# Mutations in a minibinder against Streptomyces PCP

The target is PCP from Streptomyces.

Target sequence: MDTSTSTGDQELRAQVRDAVAQLLGTAPGEIPDDANLILLGLGSLEVMRLSSRWRRGGFPVDFDSLLSDPTVTGFSRALAEAKARSETTGGAA

Starting binder sequence: SIKRQMRRVLRTIARDFPESPFLNRIVDFMRDFTRHVDVRKEPDLAQDALDQLQGLLGYLDAHADEVRAAGRAAAAAEAAANN

Predicted starting complex, target first:
Amino acid sequence: MDTSTSTGDQELRAQVRDAVAQLLGTAPGEIPDDANLILLGLGSLEVMRLSSRWRRGGFPVDFDSLLSDPTVTGFSRALAEAKARSETTGGAA
Amino acid sequence: SIKRQMRRVLRTIARDFPESPFLNRIVDFMRDFTRHVDVRKEPDLAQDALDQLQGLLGYLDAHADEVRAAGRAAAAAEAAANN
């Protein structure tokens, strides 16, 4: 089984990077993938705003999941897992 | 109101899961939300926040023994790491 990063995962990472950069007021390329976004100034209200927008865009992430690993990598993983989980649950229909 | 429902969820989590690592972040969120968000202007954010807090409580209830054991283990590991 190939567990390498897919094209879809790269698109999610780019979306996360752009959204976080806009909230922090920095260029996307200036944010290291594993930097703690809370320490860079991303507060709990802003994380909730991101989760709200992503849920309405079809990625049912949770606020607590994002806060568990508040990095570009962590948010990207949460989005990918949320999408995969939704597809697995919906398959029973 | 949505804010009252959110406070009720926070109080329930604090009562039933006082060792949860999420409590401080939820408290900080509620403080900032109450001070800075007008629910009439941002009803979608308010509803999504309530839904997510209710989902977290449901998760904690469903996994209560595991969650409490993990909280005690994390506290013990932190104390042991003091050099």

All structures and outcomes are computed rather than measured, with effects on binding inferred from the quality of the interface in predicted complexes.

## Helix 2 and the salt bridges

Round 1 makes the binder mutation Arg25Met, and the variant ranks about the same as the starting design. Methionine packs against target Leu67 as arginine does, and binder Phe29 gains a backbone hydrogen bond with target Ser44. This helix 2 position seems to need no positive charge, perhaps because either long side chain can cover the leucine. The starting sequence remains the working design.

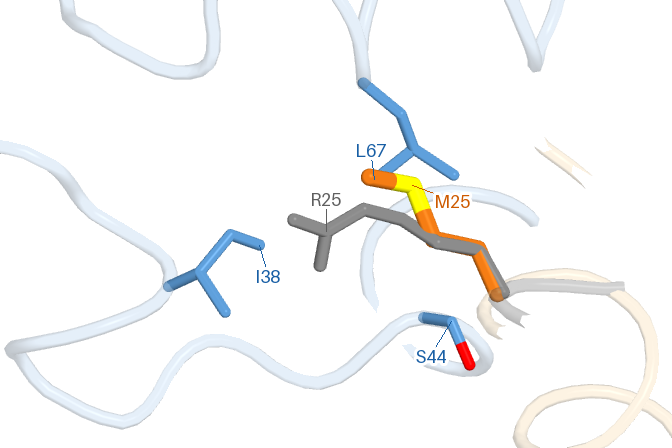
Arg25Met near target Ile38, Ser44 and Leu67, with the old side chain in gray, the new one in orange and target residues in blue. These views use one predicted model apiece and draw its polar contacts as dashes; the discussion ignores those that don't recur across predictions.

Round 2 combines Phe22Leu, Asp32Ala and Leu45Asp, and ranks far worse. In the working design, binder Phe22 and Asp32 on helix 2 lie against target Asp64 and Leu45, respectively, while the binder's own Leu45, on helix 3, packs against target Met48 and Arg49. The variant has no reliably predicted pose. Placing a charge against methionine could be costly, but the mutations cannot be assessed separately.

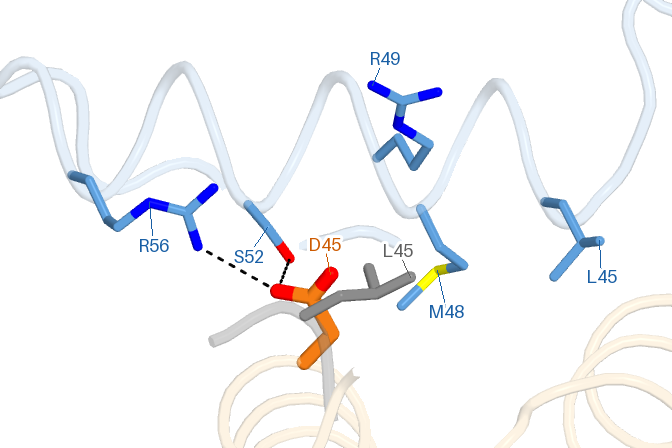
Leu45Asp beside target Leu45, Met48, Arg49, Ser52 and Arg56.

With His36Phe, Glu42Arg and Asp44Ala, the round 3 variant is expected to be a much weaker binder. Binder His36 only grazes target Leu45, but the loop residue Glu42 and helix 3 residue Asp44 form salt bridges with target Arg49 and Arg56, respectively. Reversing one charge and removing the other may explain why the model cannot place the variant with confidence.

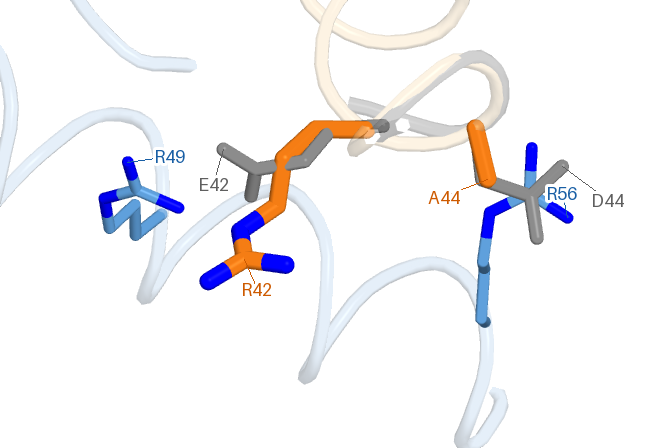
Glu42Arg and Asp44Ala near target Arg49 and Arg56, with the variant laid onto the earlier design's pose.

Round 4 introduces Asp44Glu, Asp48Arg and Leu56Met along helix 3 and also ranks far worse. Both original aspartates pair with target Arg56, Asp48 also hydrogen-bonds to target Ser52, and binder Leu56 rests on target Asp64. No dependable pose emerges. An added arginine may be repelled by this arginine-rich surface, although the other mutations could contribute.

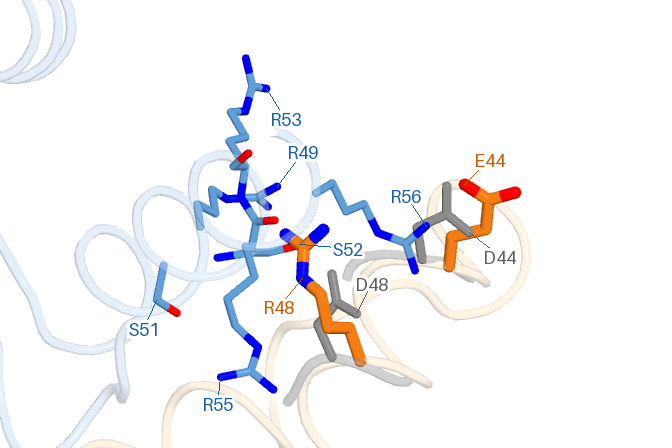
Asp48Arg and Asp44Glu, overlaid on the earlier pose, near target Ser52, Arg55 and Arg56.

## Helix 3 around target Met48

In round 5, Gln52Phe ranks worse. Binder Gln52 packs against target Met48, Arg55 and Phe63, and hydrogen-bonds to target Ser51 and the Phe63 backbone. Phenylalanine cannot make these hydrogen bonds and instead lies against target Phe63 and Asp64.

The pose also shifts. Binder Phe22 reaches target Ser68 and binder Ile26 reaches target Asp64 and Leu67, while binder Arg25 leaves target Leu67 and binder Phe29 and Asp32 leave target Leu45. The new packing apparently does not make up for what is lost, and the mutation is dropped.

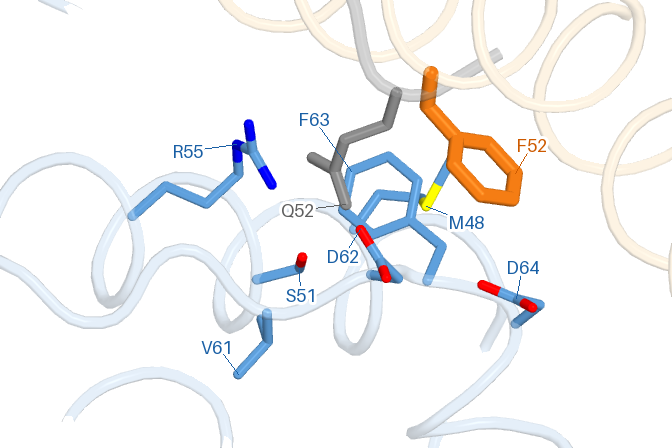
Gln52Phe among target Met48, Ser51, Arg55, Phe63 and Asp64.

Ala49Tyr, in round 6, gives a variant predicted to bind much more weakly. The small methyl group of binder Ala49 sits against target Met48, and with tyrosine in its place the pose becomes uncertain. The ring probably needs more room than this position offers.

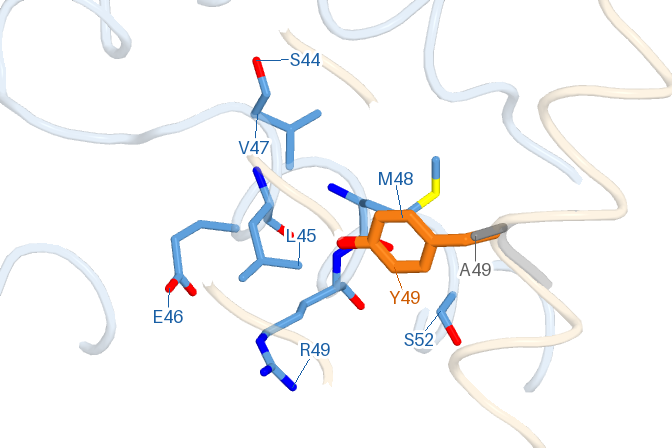
Ala49Tyr, superimposed on the earlier pose, near target Leu45, Met48, Arg49 and Ser52.

Round 7 tests Leu45Gln alone, which ranks far worse. Binder Leu45 packs against target Met48 and Arg49, whereas the glutamine variant has no trustworthy placement. A polar amide is likely a poor partner for methionine and the hydrocarbon stem of arginine, which would also fit the result with aspartate in round 2.

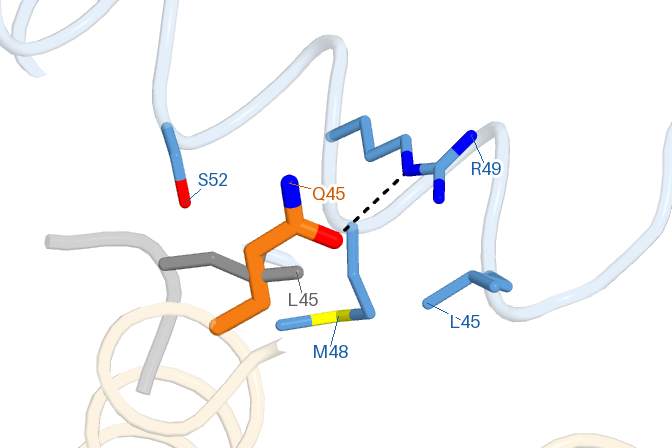
Leu45Gln beside target Leu45, Met48, Arg49 and Ser52.

For Ala49Leu in round 8, the expectation is a much weaker binder. Leucine keeps the contact with target Met48 and extends to target Phe63. Elsewhere, however, binder Asp32 loses target Leu45, and binder Asp44 loses its packing and salt bridge with target Arg56. Together with the tyrosine result, this suggests that bulk at position 49 disturbs the surrounding fit, even when the side chain gains a nonpolar partner.

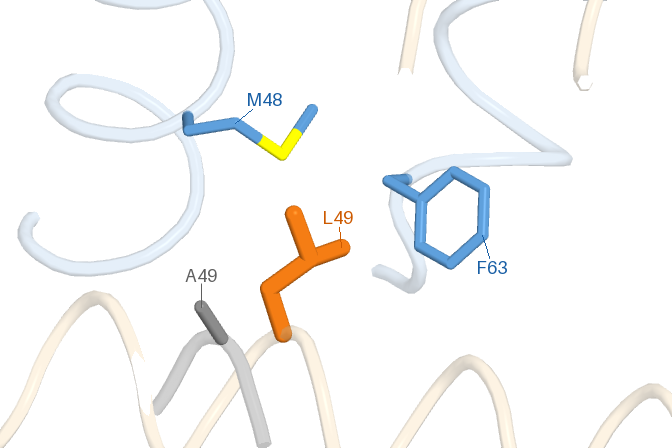
Ala49Leu with target Met48 and Phe63.

Round 9 brings together Arg25Ser, Leu45Ile and Asp48Ser, and the combination ranks far worse. Serine is probably too short to reproduce the packing of binder Arg25 on target Leu67, and it lacks the charge that pairs binder Asp48 with target Arg56. Isoleucine stays nonpolar but presents a different shape to target Met48 and Arg49. The pose is unresolved, and no single cause can be assigned.

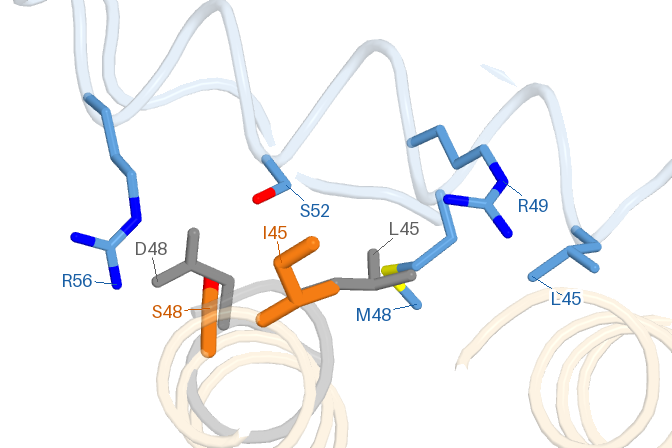
Leu45Ile and Asp48Ser on the earlier design's pose, near target Met48, Arg49, Ser52 and Arg56.

## The polar edge and helix 1

Round 10 makes the mutation Asp48Asn, and the variant ranks better. The neutral amide gives up the aspartate's salt bridge with target Arg56 and its hydrogen bond with target Ser52, and only brushes target Ser52 and Arg55. The binder settles into a shifted pose in which its Phe22 meets target Ser68 and its Ile26 meets target Phe63 and Asp64. Binder Arg25 leaves target Leu67, and binder Phe29 leaves target Leu45 and Met48.

Releasing the salt bridge may let helix 2 seat more favorably. The contacts do not fully explain the gain, since some of the same changes appear in round 5. This variant becomes the working design.

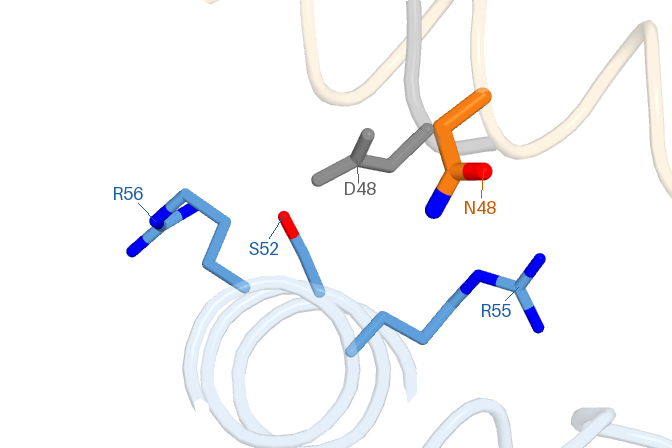
Asp48Asn near target Ser52, Arg55 and Arg56.

In round 11, Glu42Lys is expected to make the binder much weaker. Binder Glu42 still forms a salt bridge with target Arg49 in the working design, and the lysine variant cannot be positioned with confidence. Repulsion between like charges is the probable cause, consistent with the arginine tried here in round 3.

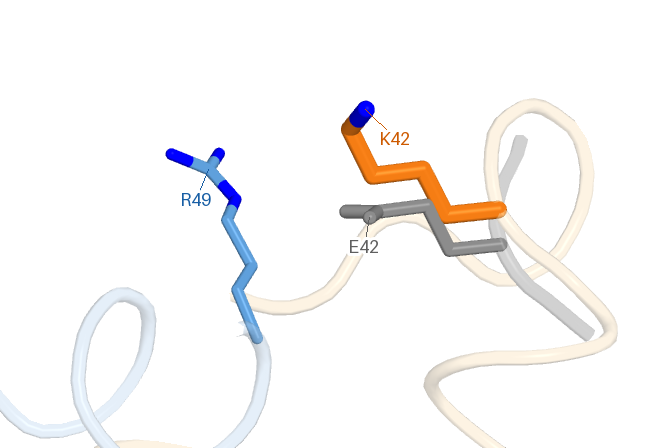
Glu42Lys and target Arg49.

Gln5Arg, Val9Ile and His36Lys make up round 12, and together they rank better. Binder positions 5 and 9, on helix 1, have no persistent contact with the target before or after mutation. Binder His36 packs against target Leu45 in the shifted pose, and lysine does the same. The contacts therefore leave the improvement unexplained, and no one mutation can be credited. All three are carried into the working design.

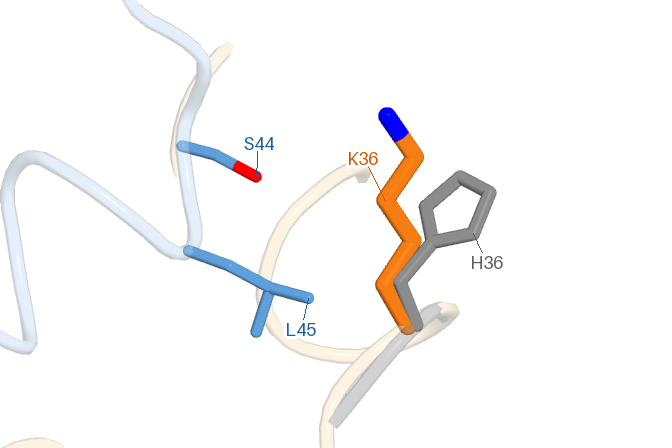
His36Lys beside target Ser44 and Leu45.

## The nonpolar face and the adjoining loop

The round 13 variant, carrying Ile26Met, Phe29Leu and Ala49Val, ranks far worse. On helix 2, methionine keeps the contacts of Ile26 with target Phe63 and Asp64 but loses target Leu67. The ring of binder Phe29 spans target Ile38, Gly43, Ser44, Val47 and Leu67, of which leucine retains only Ser44 and Leu67. Valine at binder position 49 packs against target Met48, which alanine now scarcely reaches. Reduced coverage by helix 2 and added bulk at position 49 are both plausible causes.

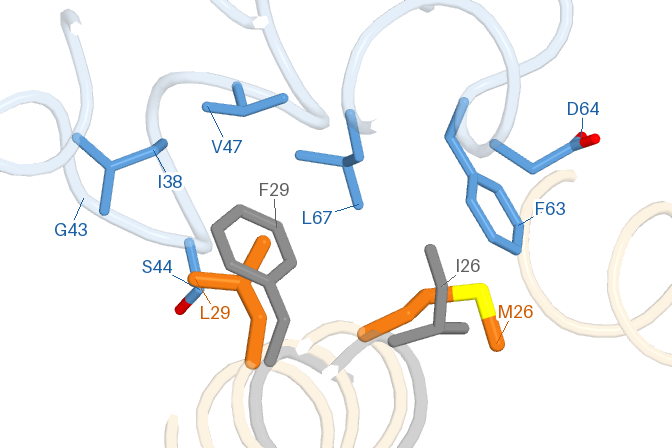
Phe29Leu and Ile26Met against target Ile38, Gly43, Ser44, Val47, Phe63, Asp64 and Leu67.

Much weaker binding is predicted in round 14 for Ile26Ser, Asp32Met and Leu56Ile. Serine removes most of the nonpolar surface that binder Ile26 offers to target Phe63, Asp64 and Leu67, and methionine is a poor substitute for the hydrogen bond between binder Asp32 and target Ser44. Binder Leu56 is by now only marginally in contact with target Phe63 and Asp64. The helix 2 mutations are thus the likelier causes, but there is no reliable pose to confirm this.

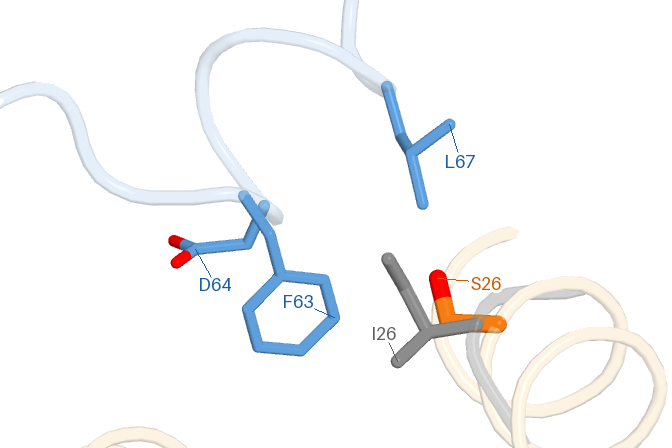
Ile26Ser, laid onto the earlier pose, beside target Phe63, Asp64 and Leu67.

Round 15 applies Phe33Gln, Leu53Ile and Leu56Tyr, and ranks far worse. Binder Phe33, on helix 2, covers target Ser44, Leu45 and Met48, while binder Leu53, on helix 3, packs against target Phe63. The variant replaces the first with a polar group, reshapes the second and adds a large ring at position 56 nearby. Any of these could account for the lack of a settled pose.

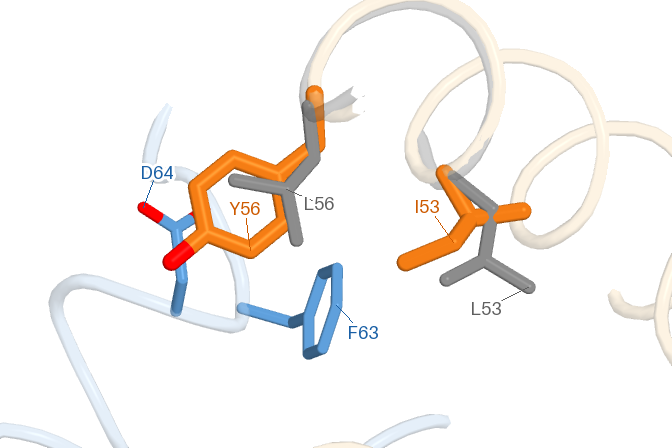
Leu56Tyr and Leu53Ile, overlaid on the earlier pose, near target Phe63 and Asp64.

With Val37Asn alone, round 16 yields what is expected to be a much weaker binder. Binder Val37, in the loop after helix 2, packs against target Leu45, whereas asparagine makes no lasting contact with the target. Binder Gln52 gains a contact with target Asp62, which apparently does not compensate. The valine probably helps enclose the target's leucine, a role that suits an amide poorly.

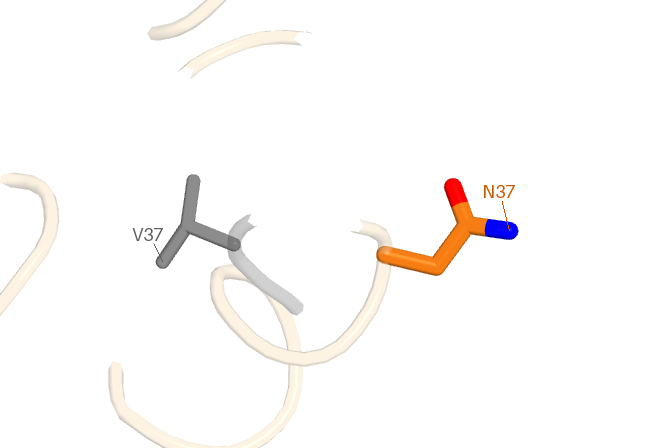
Val37Asn, with the old binder laid onto the new pose and no target residue close enough to be drawn.

Round 17 combines Phe22Leu, Asp32Asn and Glu42Ile and ranks far below the working design. Leucine offers less surface than binder Phe22 does to target Asp64, Leu67 and Ser68. Asparagine could in principle keep the hydrogen bond to target Ser44, but isoleucine cannot form the salt bridge with target Arg49. The predicted placement is unreliable, and the individual effects remain unknown.

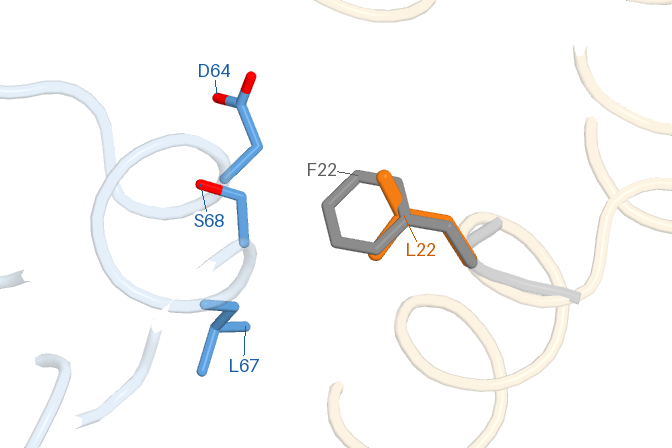
Phe22Leu, shown on the earlier pose, near target Asp64, Leu67 and Ser68.

In round 18, Phe33Arg ranks far worse. Binder Phe33 packs against target Ser44, Leu45 and Met48 and shares a backbone hydrogen bond with that serine, whereas the arginine variant has no well-defined pose. A charged group on this largely nonpolar patch, close to target Arg49, is probably unfavorable. The glutamine in round 15 also fits a preference for a nonpolar side chain here.

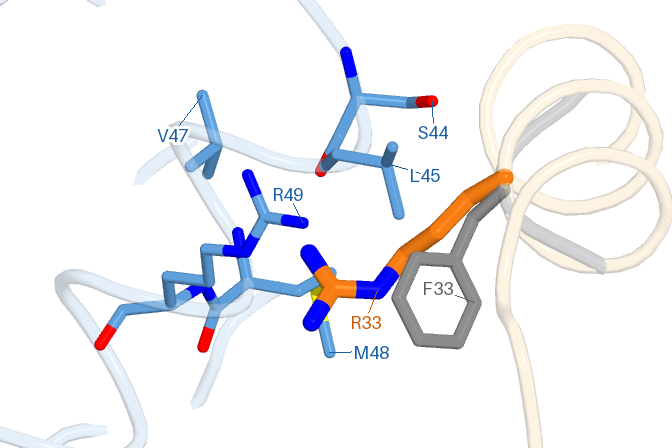
Phe33Arg, superimposed on the earlier pose, near target Ser44, Leu45, Val47, Met48 and Arg49.

## The whole interface

The best design overall is the round 12 variant, which carries Gln5Arg, Val9Ile, His36Lys and Asp48Asn. It ranks far better than the starting design, and its interface is predicted with confidence.

Final binder sequence: SIKRRMRRILRTIARDFPESPFLNRIVDFMRDFTRKVDVRKEPDLAQNALDQLQGLLGYLDAHADEVRAAGRAAAAAEAAANN

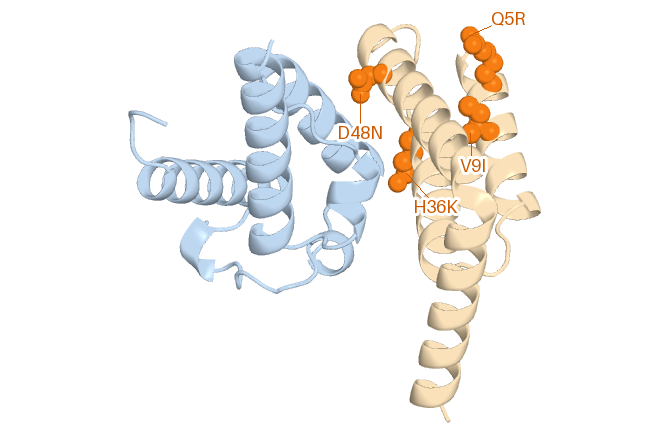
The final complex, with the target in pale blue, the binder in pale orange and the side chains that differ from the start as orange spheres.

The predictions favor a broad nonpolar face on the binder. On helix 2, Phe22 and Ile26 cover the region around target Asp64 and Leu67, Phe29 reaches target Ile38 and Val47, and Met30 lies against target Met48 and Phe63. Binder Phe33, Lys36 and Val37 gather around target Leu45. From helix 3, binder Leu45 packs on target Met48 and Arg49, and binder Leu53 on target Phe63. Single mutations support nonpolar side chains at binder positions 33, 37 and 45. The evidence at positions 22, 26, 29 and 53 comes from contacts and combined mutations, and position 30 is untested.

The favored polar contacts are an acid at binder position 42 for target Arg49 and a glutamine at position 52 for target Ser51 and the Phe63 backbone. Binder Asp32 adds a hydrogen bond to target Ser44, though it is never mutated alone. At binder position 48, neutral asparagine is preferred to aspartate despite the lost salt bridge.

The changes to avoid, according to the predictions, are a positive charge at binder position 42, a bulky replacement for Ala49, a ring in place of Gln52's amide, and polar substitutions at positions 33, 37 and 45.